Tuning a minibinder against azurin

The starting design is an 89-residue minibinder with three helices. It lays the first two against its target, azurin from Cellvibrionales, on a surface made mostly of loops.

Target sequence: MKIFVKVILGYAVISTALSAQSSCDFQIAVGDNLQFSQDKVVARKACGTVTINLKHEGKLPKNMMGHNWVLTHAKDVSAVATDGMSAGLNNQYVKAGDSRVIAFSEIIGGGEETSVSFNIEALSTSEDYIFFCSFPGHFYAMRGILDVT

Starting design: DLKRLYEALKENLENNLEYAEYLSPEIVLKIFEFHKEYFEELKKKLEEKIEKGEASEEDRKMLEEIEELIEEVEEYMEEAKKELKEEKQ

On the binder's first helix, L5, A8 and L9 gather around azurin's M85. Further along, N12 rests on target P136, N15 hydrogen bonds to the backbone of target N63, and Y19 lies against target M64. On the second helix, I27, K30 and I31 surround azurin's L34, while F34 sits against its M85, P136, G137 and F139. The binder's E37 and Y38 add hydrogen bonds to target Y140 and T82, respectively.

All structures and outcomes here are computed rather than measured, so real binding may differ. Each candidate is compared with the parent sequence, meaning the best design up to that point.

1. What happens when the first helix takes L to A at position 5, N to S at position 12 and N to V at position 16? The candidate ranks far lower. It has no reliable placement on azurin, so its new contacts are unknown. L5 originally leans on target T82 and M85, N12 rests on target P136, and N16 only grazes that proline. Shrinking two contact residues may remove too much surface, but no single mutation can be blamed.

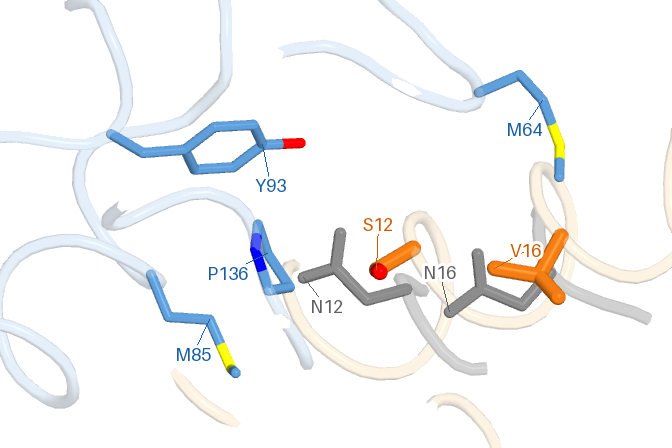
N to S at position 12 and N to V at position 16 near target M64, M85, Y93 and P136, with old side chains gray, new ones orange and target residues blue. Throughout, dashed lines are the polar contacts of just the one model drawn; the description keeps to bonds found in a majority of the models.

2. Does E to D at position 11 make a difference? It is predicted to be neutral, and the parent sequence stays. Neither acidic side chain keeps a contact with azurin from this spot on the first helix, although the binder's A8 picks up one with target S86.

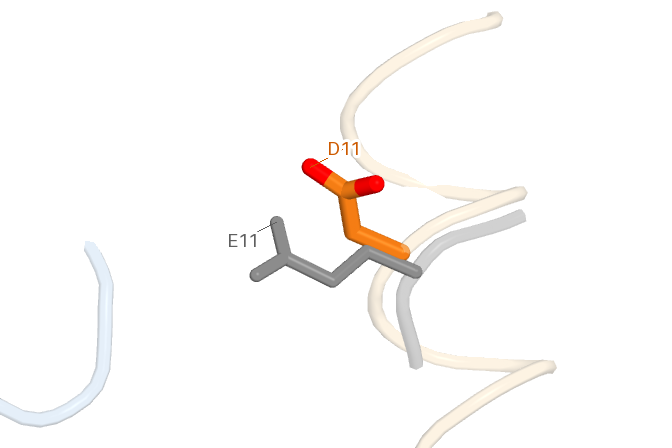
E to D at position 11, with no target residue close enough to draw.

3. How do R to A at position 4, A to T at position 8 and K to H at position 30 fare together? The combination is computed to be favorable and becomes the parent sequence. T8 keeps alanine's contact with target M85 and adds a hydrogen bond to its backbone. H30 holds on to target L34 and also reaches A141, while position 4 still only brushes target S86. Elsewhere, Y19 gains target L60 and P61 and L23 gains target M64, though L5 leaves target T82, L9 eases off target M85 and E37 loses its hydrogen bond. A hydroxyl beside exposed backbone and a ring beside nonpolar side chains are both plausible sources of the gain.

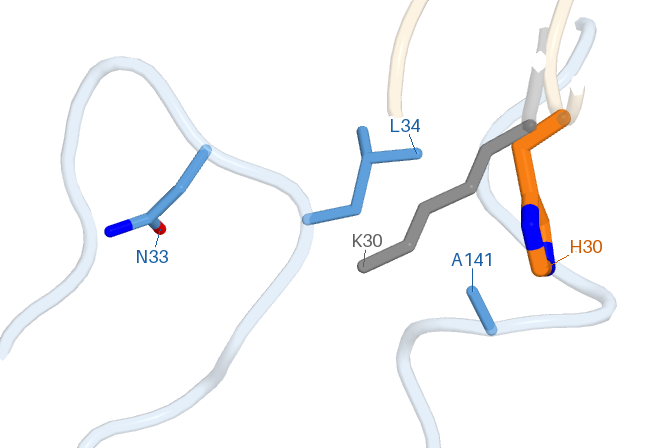
K to H at position 30 beside target N33, L34 and A141.

4. What comes of two aromatic mutations, L to F at position 5 and L to Y at position 23? They are predicted to be strongly damaging. F5 touches target T82 as well as M85. In the loop after the first helix, Y23 trades leucine's packing against target M64 for a bond to its backbone and contact with M65. The binder's L9 and Y22 also gain contacts, but Y19 loses target L60 and P61. The larger rings may disturb the fit nearby, though the contacts hardly explain so large a drop.

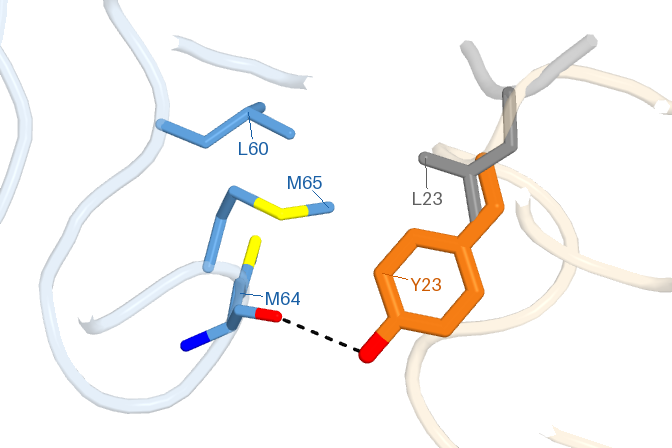
L to Y at position 23 with target L60, M64 and M65.

5. What about N to L at position 16, F to T at position 34 and Y to I at position 38? This set is computed to be highly unfavorable, and no dependable binding arrangement emerges. In the parent sequence, N16 skims target M64, F34 spans target M85 and the P136 loop, and Y38 contacts target T82 and M85. Replacing both rings with smaller, branched side chains may leave the second helix poorly seated, but the three effects cannot be separated.

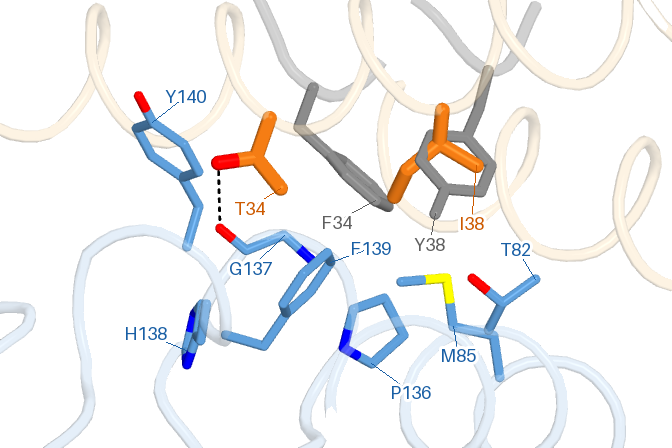
F to T at position 34 and Y to I at position 38, facing target T82, M85 and P136 through Y140.

6. How does the design respond to L to I at position 17, Y to E at position 38 and L to V at position 46? It ranks much lower, and its position on azurin becomes uncertain. Of the three original residues, only Y38 steadily touches the target. A negative charge beside azurin's nonpolar M85 could be costly, while the other mutations could weaken the binder's own helices.

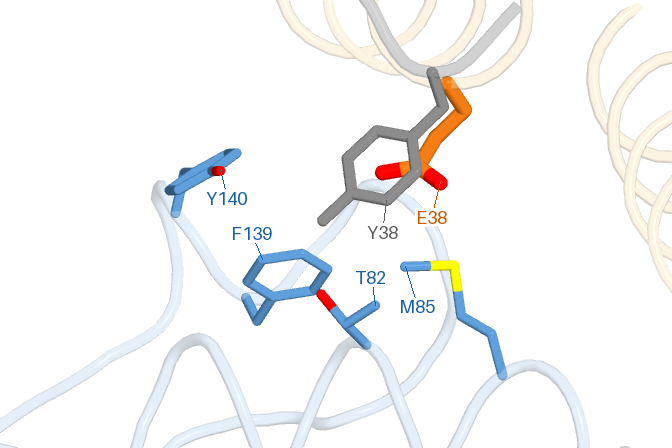
Y to E at position 38, laid onto the earlier design's pose, near target T82, M85, F139 and Y140.

7. What does N to L at position 12 do on its own? The mutation is computed to be unfavorable. Leucine rests on target P136 just as asparagine does, but L5 loses target M85 and Y19 loses target L60 and P61. Since the two side chains are similar in size, the polar amide or its shape may help seat the first helix.

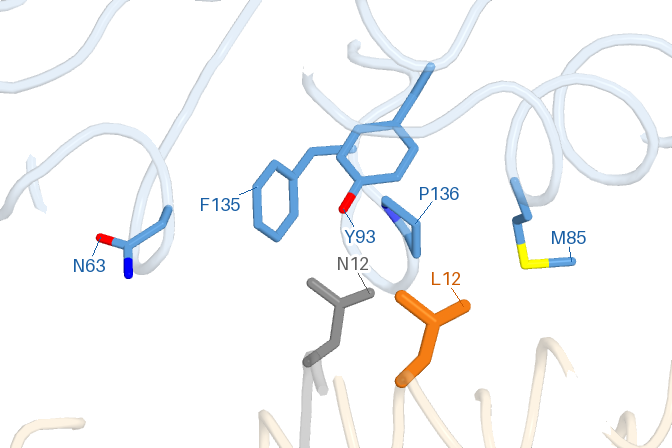
N to L at position 12 among target N63, M85, Y93, F135 and P136.

8. Where does a candidate with T to A at position 8 and E to I at position 72 land? It ranks lower than the parent sequence. Alanine gives up threonine's hydrogen bond and only skims target M85 and S86. Y19 and I27 lose target L60 and L34, respectively, although E37 regains its bond and Y38 settles against target T82. The missing hydroxyl is a likely cause, but position 72, off the interface on the third helix, could matter too.

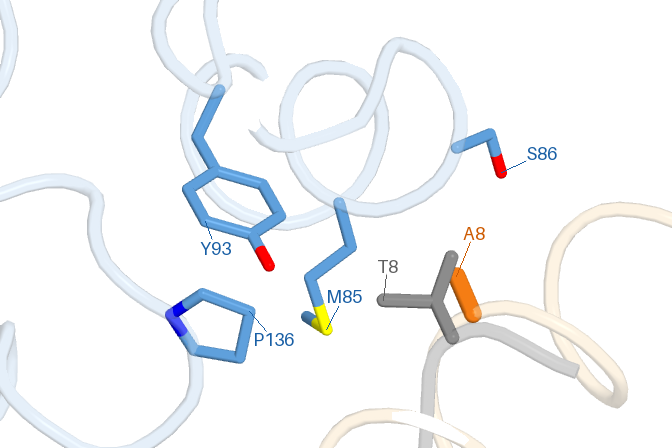
T to A at position 8 near target M85, S86, Y93 and P136.

9. Does I to L at position 31 matter? The mutation is predicted to be advantageous and is carried forward. Both side chains lie against azurin's L34, but with leucine in place, N15 gains contact with target M64 and E37 recovers its hydrogen bond to target Y140. Leucine is just as nonpolar and branches farther from the backbone, which may let the helices settle more comfortably.

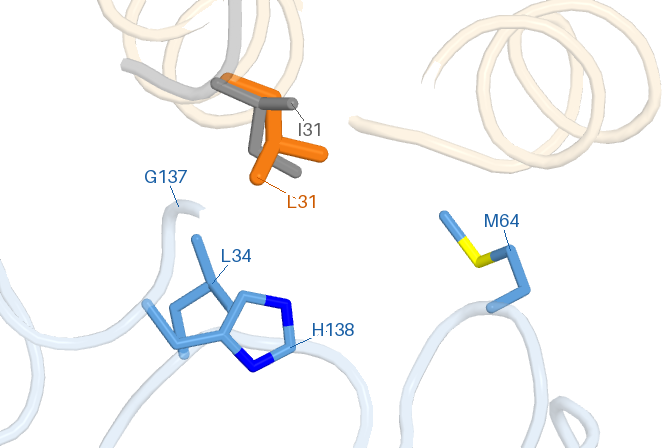
I to L at position 31 with target L34, M64, G137 and H138.

10. What follows from D to S at position 1 and Y to Q at position 38? The pair is predicted to be severely damaging. Q38 lacks tyrosine's bond to target T82 and scarcely reaches M85, while S1 drops a faint contact with target S86. The hydrogen bonds from T8 and E37 disappear too. These combined losses may explain the fall, though neither mutation is isolated here.

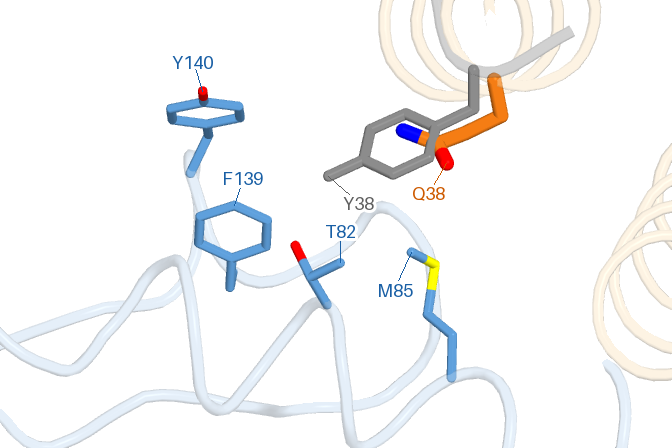
Y to Q at position 38 beside target T82, M85, F139 and Y140.

11. How do A to P at position 4 and F to L at position 34 turn out? The candidate ranks far lower and finds no convincing seat on azurin. A4 has only a glancing contact with target S86, but proline can distort a helix. F34 covers target M85, P136 and G137, a surface that a flat ring may fit better than leucine does. Either mutation could be responsible.

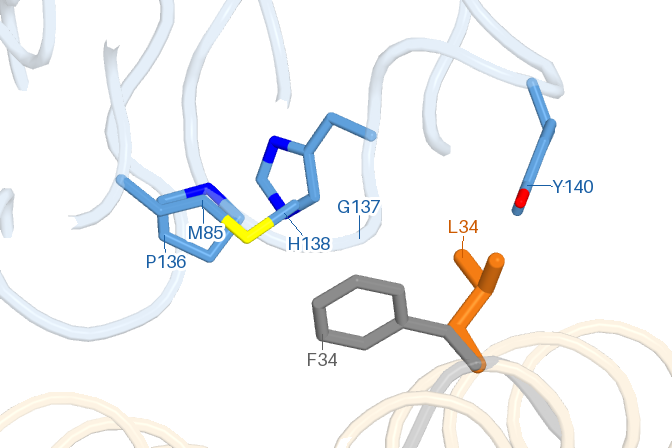
F to L at position 34, laid onto the earlier design's pose, near target M85, P136, G137, H138 and Y140.

12. What is the effect of E to A at position 87? The ranking is essentially unchanged, so the mutation is not kept. This position lies near the end of the third helix, where neither side chain has a lasting contact with azurin.

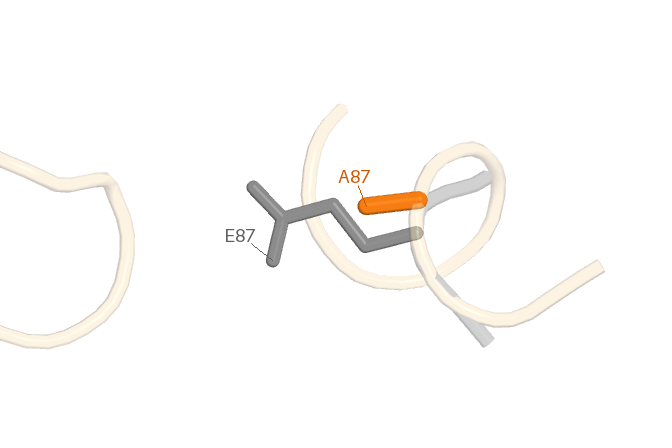
E to A at position 87, with no target residue near enough to show.

13. What happens with N to K at position 15 and E to D at position 37? Together they are computed to be very unfavorable, and the binder shifts on the target. N15 bonds to the backbone of azurin's N63 and touches its M64, whereas K15 merely grazes target L34. The shorter D37 loses the bond to target Y140, and T8 and H30 lose their bonds to the target backbone at M85 and G137. Long, charged lysine may be unable to stand in for a compact amide, although D37 may share the blame.

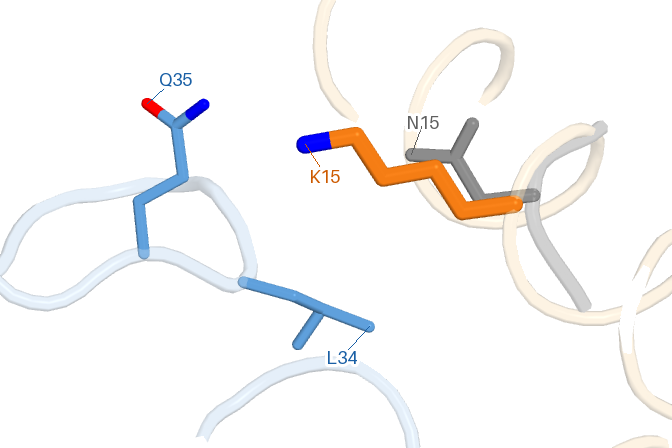
N to K at position 15, with the old binder laid onto the new pose, near target L34 and Q35.

14. And how about N to E at position 16 with Y to A at position 38? This candidate ranks higher and becomes the parent sequence. E16 lies against target M64, which asparagine only brushes, and N15 adds packing against target N63. A38 has no steady contact, so tyrosine's hold on target T82 and M85 is gone, as are the hydrogen bonds from T8 and E37. Glutamate's longer side chain may compensate through a closer fit at the methionine, or alanine may help by favoring a helix. Either way, Y38 is dispensable in this setting.

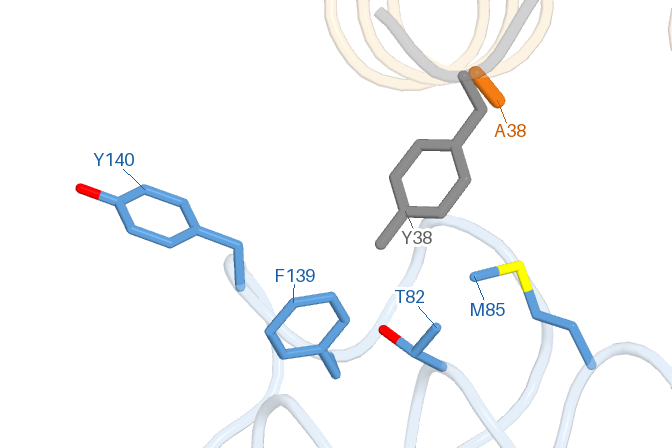
Y to A at position 38 opposite target T82, M85, F139 and Y140.

15. What do L to F at position 5, L to I at position 9 and N to Y at position 15 bring? They are predicted to be damaging. F5 stays on target M85, and I9 only lightly meets target M85 and P136. Y15 still lies against target N63 and M64 but lacks asparagine's bond to the backbone. That loss is the clearest difference, though it is not proven to be the cause.

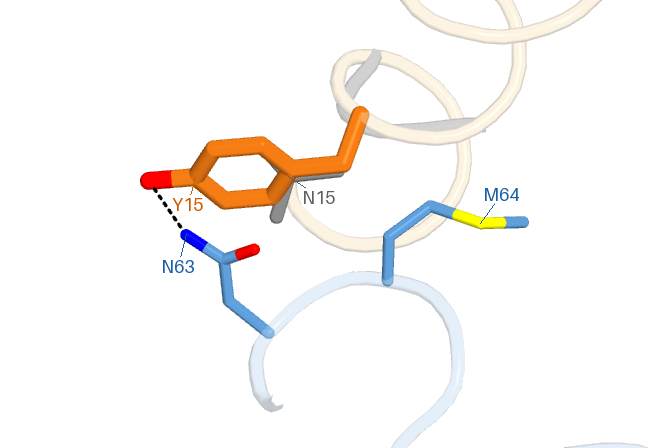
N to Y at position 15 beside target N63 and M64.

16. How does E to D at position 11 behave in the current parent sequence? It is again computed to be neutral and is left behind. Shortening the side chain preserves its charge, and neither version steadily engages azurin.

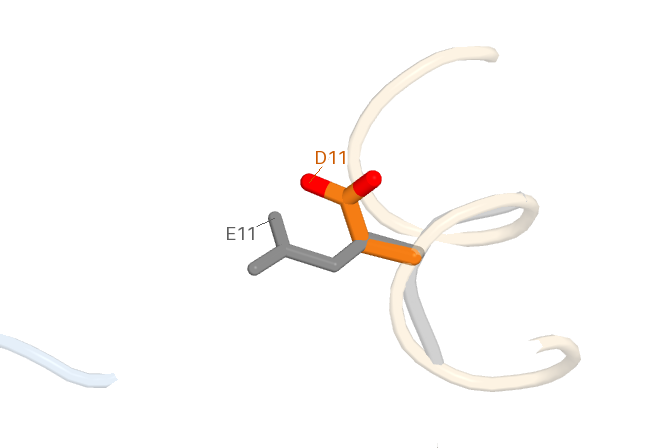
E to D at position 11, with no target residue within drawing range.

17. Do K to A at position 44 and D to E at position 59 alter anything? The pair is predicted to be tolerated, with no clear gain, and the parent sequence stands. These positions, on the second and third helices, make no persistent target contact before or after.

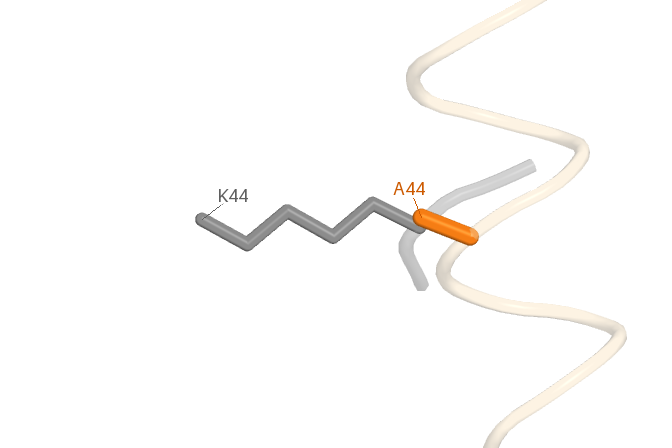
K to A at position 44, with no target residue close enough to appear.

18. What results from E to K at position 7, E to D at position 11 and A to Q at position 38? The candidate ranks about level and is not adopted. Positions 7 and 11 remain off the interface. Q38 reaches target M85, which alanine does not, but I27 and L31 lose target L34, so the changes may cancel. Glutamine also appears here in the much poorer candidate 10, suggesting that its effect depends on what it replaces and on the surrounding sequence.

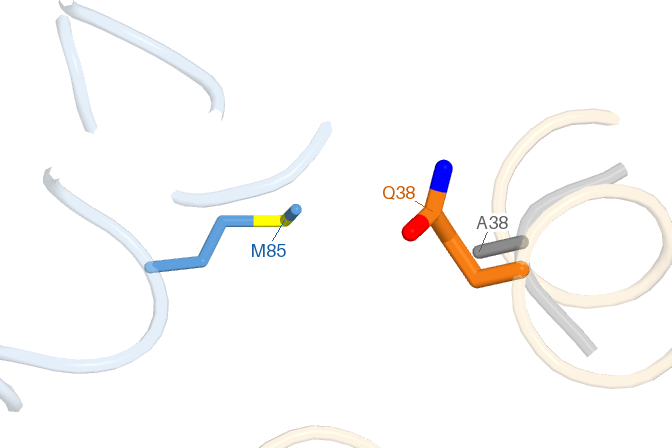
A to Q at position 38 next to target M85.

The best design is candidate 14, which ranks far higher than the start and has a confidently predicted interface. It carries R to A at position 4, A to T at position 8, N to E at position 16, K to H at position 30, I to L at position 31 and Y to A at position 38.

Final sequence: DLKALYETLKENLENELEYAEYLSPEIVLHLFEFHKEAFEELKKKLEEKIEKGEASEEDRKMLEEIEELIEEVEEYMEEAKKELKEEKQ

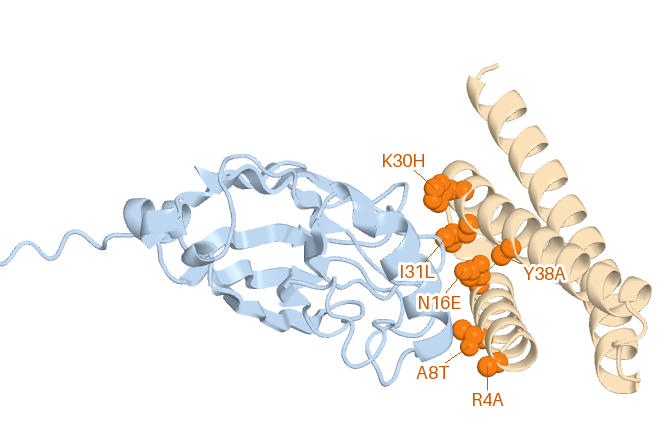
The final complex, with azurin pale blue, the binder pale orange and side chains that differ from the start as orange spheres.

The predictions favor a binder that covers azurin's nonpolar L34, M64, M85 and P136 while offering compact polar groups to the nearby backbone. On the binder's second helix, that means aliphatic side chains at positions 27 and 31 against target L34, with leucine preferred to isoleucine at 31. The best design also has the ring of F34 over target M85, P136 and G137, and H30 touching target L34 and A141 while bonding to the backbone of target G137.

On the first helix, the predictions favor asparagine at positions 12 and 15, which in the final model bond to target Y93 and the backbone of target N63. L5 covers target M85, and T8 ends up against target Y93. E16, Y19 and the loop residue L23 gather around target M64. Only the preferences at positions 12 and 31 rest on single mutations, so the others are less certain.

The predictions disfavor leucine at position 12, along with combinations that shrink F34, replace N15 or L5, or put tyrosine at position 23. Position 38 depends on context and can be small alongside E16. Mutations confined to charged residues away from the interface bring no predicted gain.